# A minibinder on the helical face of a STAS domain

The surface that this binder covered on its target, a STAS domain-containing protein, was mostly helical, with aliphatic and aromatic side chains bordered by charged ones. The 83-residue minibinder lay against it with its second and third helices. All structures here were predicted, and every binding outcome was computed from them rather than measured.

Target sequence: MTTKLAVRNPGVLELIGNVDRDTVPELWKNIQSVNFDLPEMELALDKVKRFDSAGLVMLIHLLEHAKNRKCHIMLSFVPDELKILFQLYNVESVIEKHI

Starting binder: MEELEAFLRIMSEHPEEAAMEVLMALLRAIRAEGLTEAEADQAQAVQLQFFLEIKAAPEGEKRRIVRRYRRRLRRLFRRFRRR

Structure prediction before any mutation:
């Protein structure tokens, strides 16, 4: 399975695969080619296989990347293990606007 | 050591506008130093806190924050080497 950010539907993006220390560098190159040209978009996480701390950091940067392009991302299908990472790394205040 | 110093330089010079470059440099340093998963998580946590703190700080405080985190990360990696 290839890790990527893809368009699922108009206005809906999805992350697919492992989002971790090994895959983040390639994934970020893919993210730079995706269009964030709507004022609000959904990012579906139901096809993510694994998150680690690098994946969490990349996710935070992705939200900021979209915000710089005037696109507010709303997360959907957030896995329980990612919610644990939000608490562990004290980023709940950053994330609350995106759930 | 070379990857760690590259990371610290990038972090000091481009803390906000090159946030993903900073992350990529840290990932290279983690790999080069052969950090365990637990050690990598510690380094990631410190870098994330740096990003959030620098983003929230007044411009006049940013240099002090950079110096503090640079020192903290250097100390942390030195500890990893003593394992």
């Amino acid at each position: 399975m290839t890790t990527k950010l893809a368009v699922r539907n108009p206005g809906v993006l999805e992350l697919i695969g492992n989002v971790d220390r090994d895959t983040v560098p390639e994934l970020w190159k893919n993210i730079q080619s995706v269009n964030f040209d709507l004022p609000e978009m959904e990012l579906a996480l139901d096809k993510v296989k694994r998150f680690d701390s690098a994946g969490l950091v990349m996710l935070i940067h992705l939200l900021e990347h979209a915000k710089n392009r005037k696109c507010h991302i709303m997360l959907s299908f957030v896995p329980d293990e990612l919610k644990i990472l939000f608490q562990l790394y004290n980023v709940e205040s950053v994330i609350e606007k995106h759930i | 050591m070379e990857e760690l110093e590259a990371f610290l330089r990038i972090m000091s010079e481009h803390p906000e506008e090159a946030a993903m470059e900073v992350l990529m440099a840290l990932l290279r340093a983690i790999r080069a130093e052969g950090l365990t998963e637990a050690e990598a998580d510690q380094a990631q946590a410190v870098q994330l806190q740096f990003f959030l703190e620098i983003k929230a700080a007044p411009e006049g405080e940013k240099r002090r924050i950079v110096r503090r985190y640079r020192r903290r990360l250097r100390r942390l990696f030195r500890r990893f080497r003593r394992r």

Each mutant was built on and compared with the reference, meaning the best design so far.

## Helix 3 along the target's Tyr89 and Ser53

Grafting A19L and Q49Y onto the starting design loosened its predicted grip. The binder's Ala19, in helix 2, had packed against the target's His61, which leucine only grazed. In helix 3, Tyr49 kept glutamine's hydrogen bond to the backbone of the target's Tyr89 and added packing against that residue. However, the binder's Leu23 and Leu48 lost contacts, and neither substitution could be blamed individually.

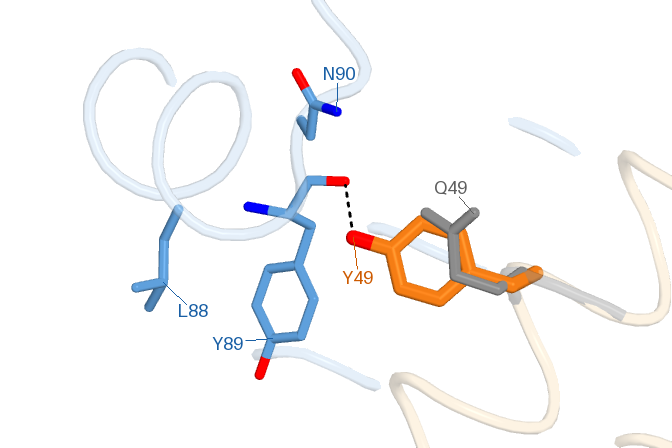
Q49Y near the target's Leu88, Tyr89 and Asn90, with the old side chain gray, the new one orange and target residues blue. Here and below, any dashes link polar atoms that lie close in one sampled model; the text follows the consensus of the predictions, so the two can differ.

The mutant carrying A45R and L48A underperformed the reference in predicted binding. Arg45 rested on the target's Tyr89, as alanine had. Leu48 had reached the target's Val57, Ile60 and Val91, whereas Ala48 met only Tyr89. Shortening it plausibly left that hydrophobic patch unfilled, although the arginine may also have cost something.

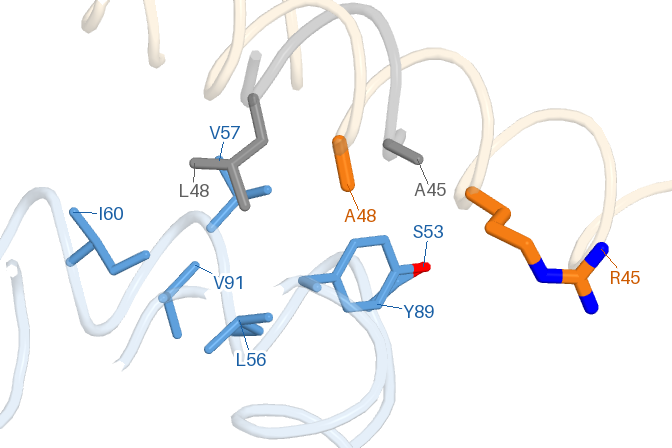
L48A and A45R among the target's Val57, Ile60, Tyr89 and Val91.

Q49M likely disfavored complex formation. Methionine cannot donate a side-chain hydrogen bond, and it replaced glutamine's link to the target's Tyr89 backbone with no lasting contact. That link may have helped, though keeping it had not been enough in the mutant with Tyr49.

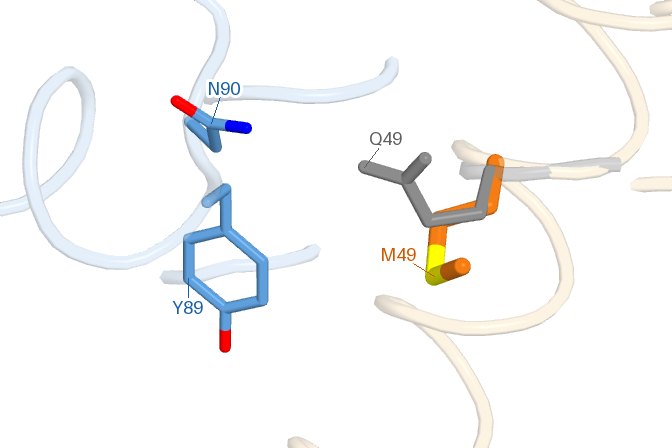
Q49M beside the target's Tyr89 and Asn90.

Relative to the reference, D41Y made the modelled interaction much weaker. The binder's Asp41 had formed a salt bridge with the target's Arg21 and a hydrogen bond with Ser53. Tyrosine instead lay against the target's Leu88 and Tyr89, with a backbone hydrogen bond to the latter. These contacts apparently could not replace the polar ones.

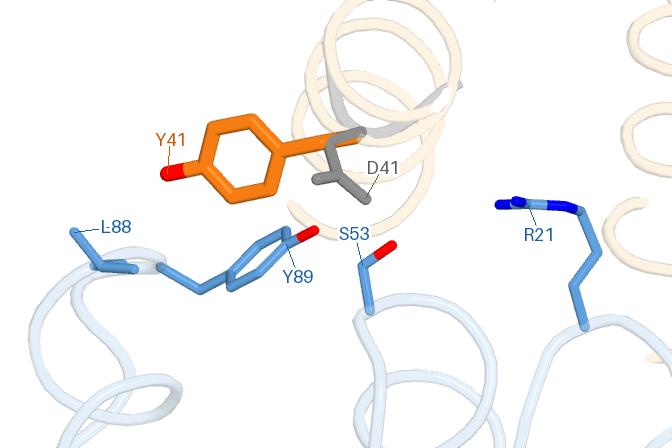
D41Y with the target's Arg21, Ser53, Leu88 and Tyr89.

The D41L mutant also lost much of its predicted affinity. Leucine resembles aspartate in shape but has neither its charge nor its hydrogen-bonding atoms, and it only brushed the target's Ser53 and Tyr89. Together, the two replacements suggested that this site favored a short, acidic side chain.

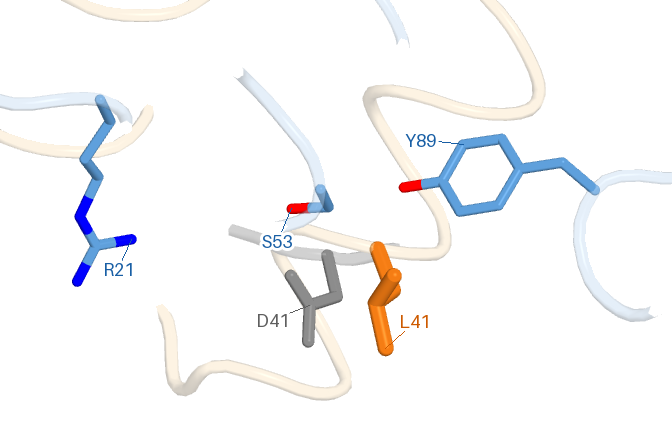
D41L with the target's Arg21, Ser53 and Tyr89.

## The target's Pro25, Trp28 and Arg21

Introducing M24I tightened the predicted grip, and this mutant became the reference. In helix 2, methionine had touched the target's Val24, Pro25 and Trp28. Isoleucine kept only Pro25 and Trp28, while the binder's Leu48 gained packing on the target's Tyr89. A compact, less flexible hydrophobic group may have seated better against the proline and tryptophan rings.

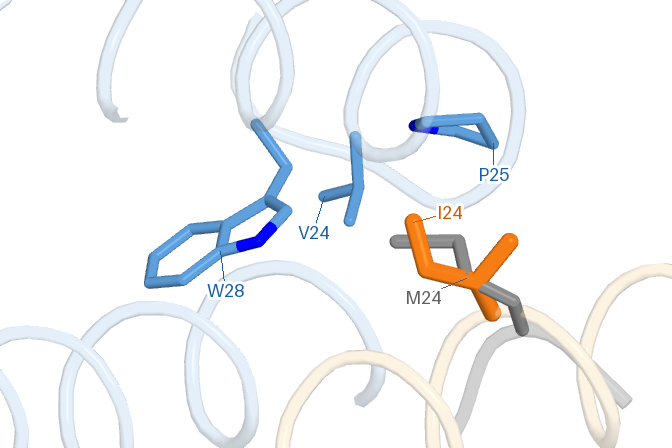
M24I against the target's Val24, Pro25 and Trp28.

With A40Q, the binder roughly matched the reference in predicted binding and was not adopted. Alanine, in helix 3, had simply packed against the target's Arg21. Glutamine added hydrogen bonds to the target's Arg21, Asp52 and Ser53, but the neighboring Asp41 lost its salt bridge, so gains and losses may have cancelled.

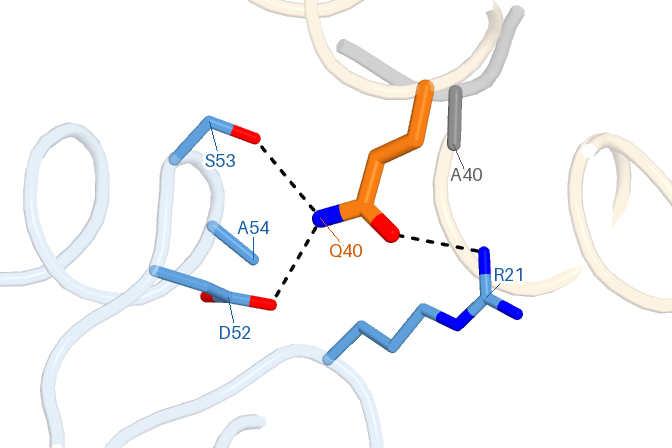
A40Q near the target's Arg21, Asp52 and Ser53.

I24W was expected to hinder complex formation. Tryptophan retained Pro25 and Trp28 and reached the target's Val24, yet the binder's Ala19 lost the target's His61, and its Met20 and Leu23 lost Met58. The large ring perhaps nudged helix 2 out of position.

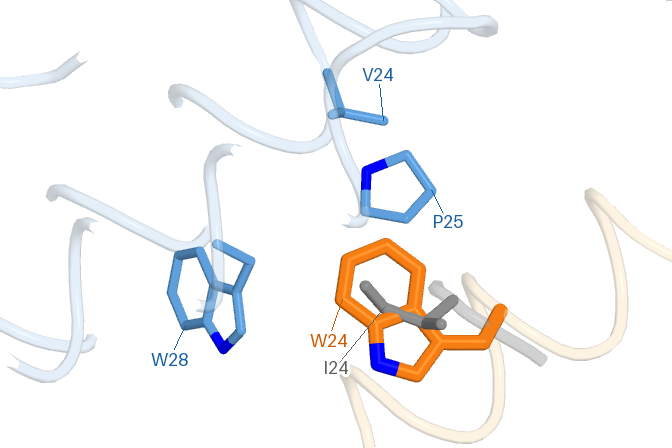
I24W against the target's Val24, Pro25 and Trp28.

Together, I24T and E37Q made the computed interaction far weaker. Threonine is branched like isoleucine but smaller and polar; it lost the target's Trp28 and scarcely reached Pro25. The binder's Glu37 had by then only grazed the target's Arg21, to which Gln37 formed a hydrogen bond. Lost hydrophobic packing was a plausible cause, but removing a negative charge near the arginine could have contributed.

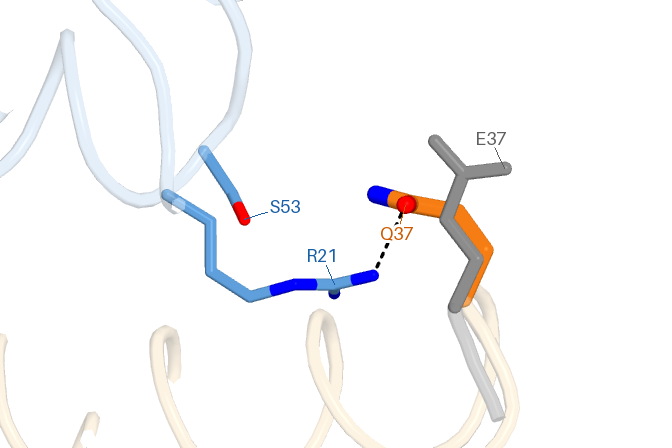
E37Q near the target's Arg21 and Ser53.

## The target's His61 and neighboring hydrophobic patch

The A19V mutant lost predicted affinity. Valine packed against the target's His61 just as alanine had, so the contacts did not explain the result. Valine's lower preference for helices was one possibility.

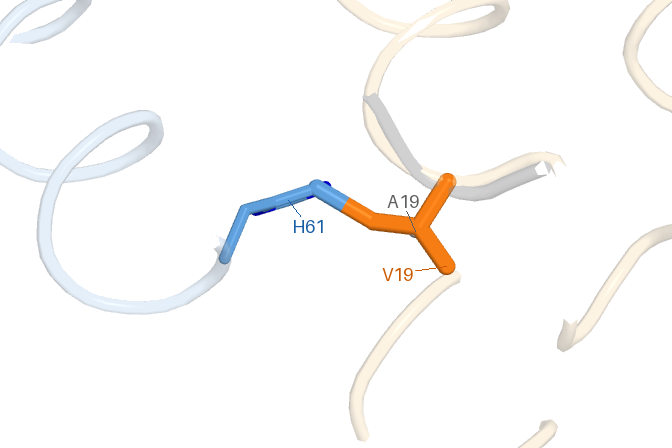
A19V beside the target's His61.

Adding I10L and A19P left the predicted grip about the same, and the reference stood. Position 10, in helix 1, made no persistent target contact with either side chain. Pro19 hardly reached the target's His61, while the binder's Leu52 picked up the target's Val94. Proline often disrupts helices but appeared tolerable in this pairing.

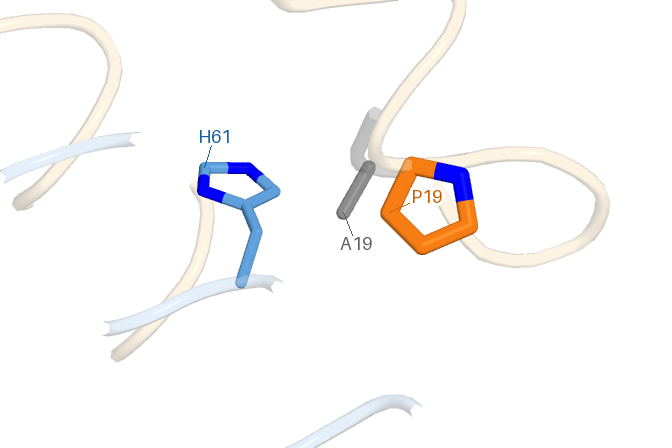
A19P beside the target's His61.

The binder bearing L48M fell short of the reference in modelled binding. Methionine kept the target's Val57, Ile60 and Val91 but lost Tyr89, and the binder's Leu23, Ile24 and Phe51 each gave up packing. Taken with the earlier alanine, this suggested that leucine's branched shape mattered as well as its hydrophobicity.

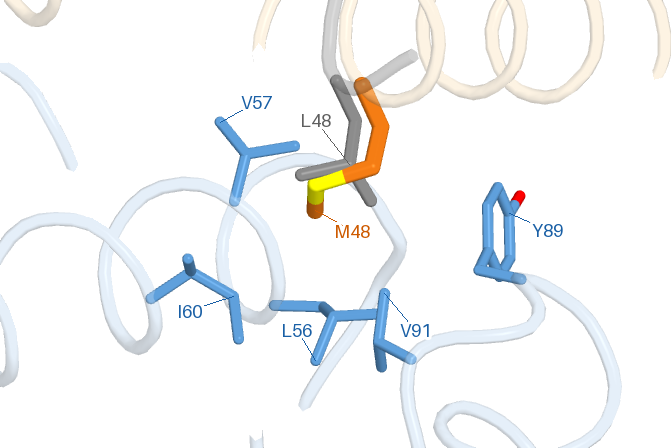
L48M among the target's Val57, Ile60, Tyr89 and Val91.

## From the target's Arg21 across to Glu64

L27F with Q44L was predicted to strongly disfavor complex formation. In helix 2, Phe27 kept leucine's contacts with the target's Val24, Pro25 and Ala54 but lost Arg21, as did the binder's Ala40. In helix 3, Leu44 kept glutamine's packing on the target's Ser53 and Ala54 and added Val57. Crowding was conceivable, but this mutant could not separate the two effects.

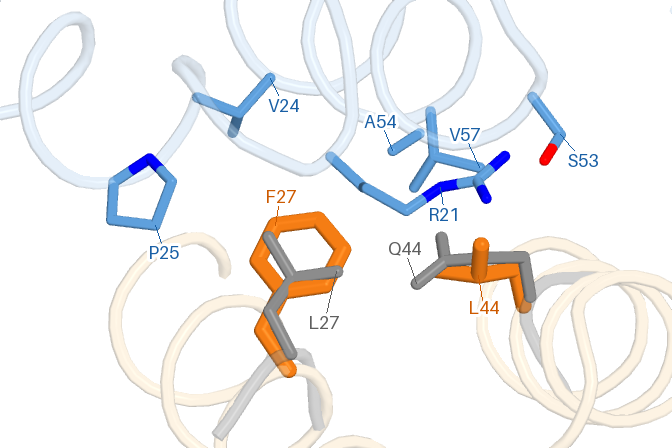
L27F and Q44L near the target's Arg21, Val24, Pro25, Ala54 and Val57.

Compared with the reference, A40I weakened the predicted interaction. Isoleucine packed on the target's Arg21, as alanine had, but the binder's Asp41 lost its salt bridge. Glutamine had caused the same loss while supplying hydrogen bonds, a compensation that isoleucine could not offer.

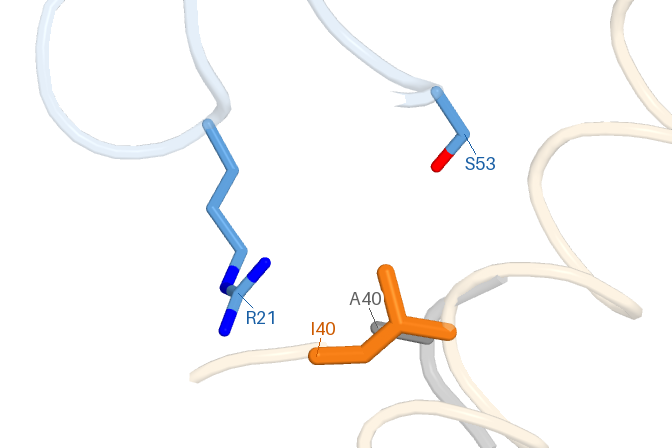
A40I beside the target's Arg21 and Ser53.

The A40D mutant kept about the same predicted affinity and was not carried forward. Aspartate preserved the packing on the target's Arg21 and added a salt bridge to it. Meanwhile, the binder's Ile24 lost the target's Trp28 and its Phe51 lost Glu64, possibly offsetting the new charge pair.

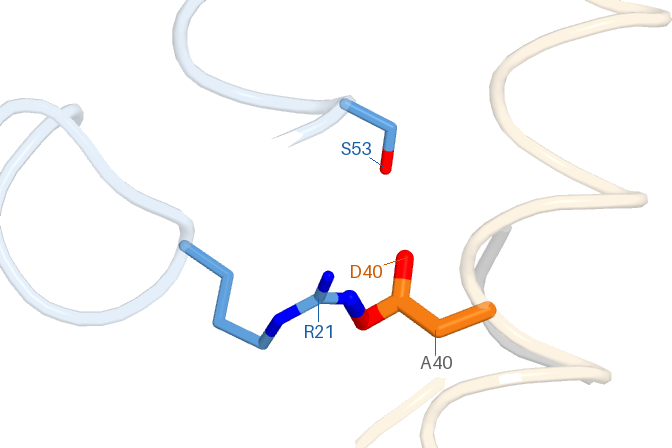
A40D beside the target's Arg21 and Ser53.

Placing I24M and F51N on the reference greatly loosened its modelled grip. Met24 regained the target's Val24. In helix 3, Phe51 had covered the target's His61 and Glu64, whereas the small, polar asparagine merely skimmed His61. Methionine was already known to be less favored at position 24, but the size of the drop suggested that losing the aromatic ring also hurt.

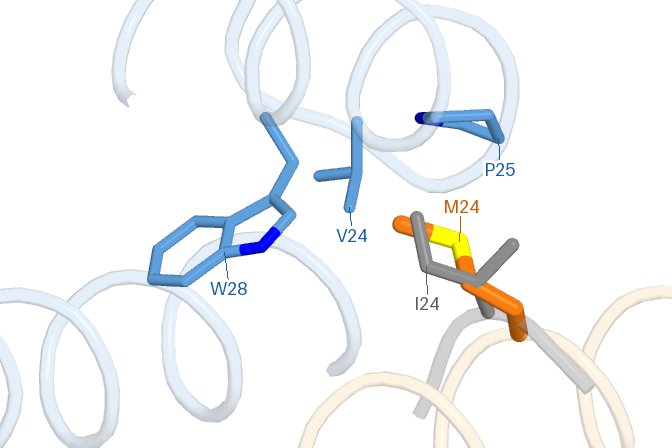
I24M against the target's Val24, Pro25 and Trp28.

The mutant with A45N fell far below the reference in predicted binding. Asparagine still lay against the target's Tyr89, but the binder's Asp41 now sat near the like-charged Asp52 of the target, and Leu23 and Ile24 in helix 2 lost packing. Similar shifts had accompanied Arg45, so anything larger than alanine may have disturbed the fit.

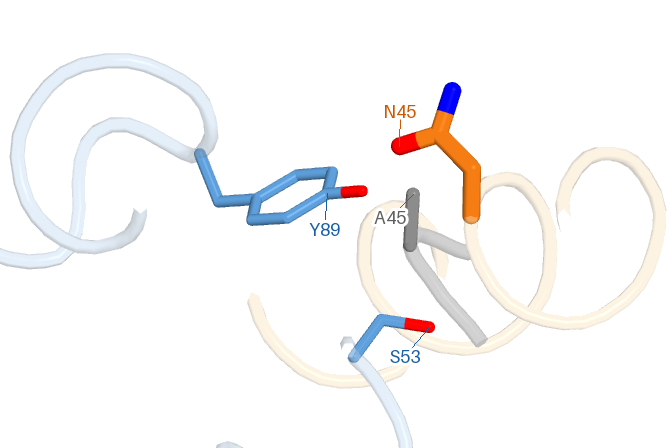
A45N near the target's Ser53 and Tyr89.

Q44L with Q47Y likely favored complex formation, and this mutant became the reference. Leu44 again added the target's Val57 to Ser53 and Ala54. Also in helix 3, Tyr47 retained glutamine's hydrogen bond to the target's His61 while packing against both His61 and Val57. The pair probably buried more nonpolar surface without sacrificing that bond, though neither substitution was tested alone. The result also cast suspicion on Phe27 in the earlier pairing with Leu44.

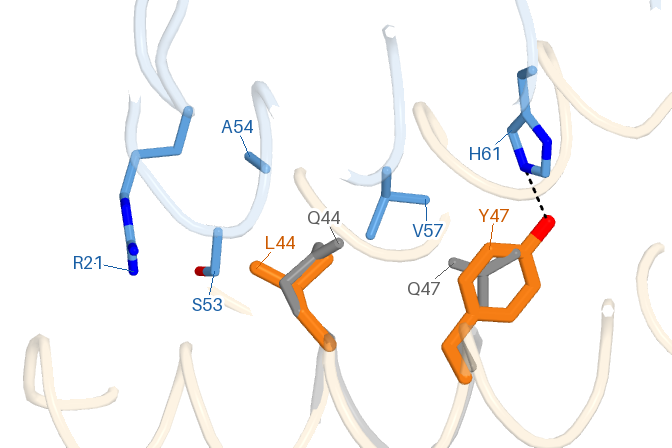
Q44L and Q47Y near the target's Ser53, Ala54, Val57 and His61.

Against this reference, A19P and K55E made the computed interaction weaker. Pro19 packed on the target's His61, as alanine had. In helix 3, Lys55 had packed and formed a salt bridge with the target's Glu64, whereas Glu55 brought a like charge close to it; the binder's Asp41 also lost its salt bridge. Since proline had been tolerated in another pairing, the charge reversal was the likelier cause.

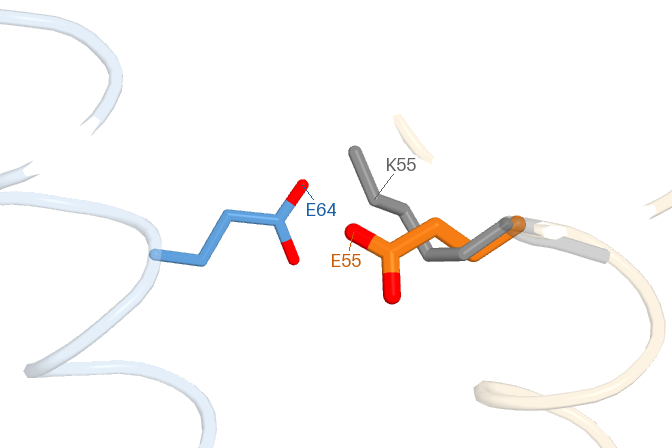
K55E beside the target's Glu64.

## The interface as a whole

The best design carried M24I, Q44L and Q47Y. Its interface was confidently modelled, and its predicted binding was far better than that of the starting design.

Final binder: MEELEAFLRIMSEHPEEAAMEVLIALLRAIRAEGLTEAEADQALAVYLQFFLEIKAAPEGEKRRIVRRYRRRLRRLFRRFRRR

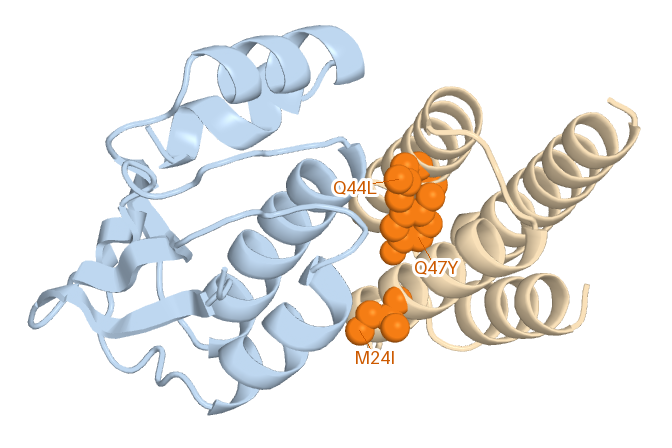
The whole final complex, with the target pale blue, the binder pale orange and the side chains that differ from the start as orange spheres.

The predictions favored a closely fitted hydrophobic center. Binder position 24 did best with isoleucine against the target's Pro25 and Trp28, and position 48 with leucine against Val57, Ile60, Tyr89 and Val91. Leu44 and Tyr47, as a pair, covered the target's Val57, with Phe51 alongside on Ile60, His61 and Glu64. The binder's Met20, Leu23 and Leu27 completed the packing from helix 2.

Around that center, the models favored complementary polar groups: a short acid at binder position 41 for the target's Arg21 and Ser53, glutamine at 49 for the Tyr89 backbone, and probably a positive charge at 55 for Glu64. Alanine was never bettered at binder positions 19, 40 or 45, although position 40 accepted polar replacements.

The predictions argued against removing the binder's Asp41, enlarging position 45, putting tryptophan at 24, or using hydrophobic branching at 19 or 40. With less certainty, they disfavored small polar residues at 24 and 51, phenylalanine at 27, and an acid facing the target's Glu64. An added contact was no guarantee of better predicted binding, and it often came with packing lost elsewhere.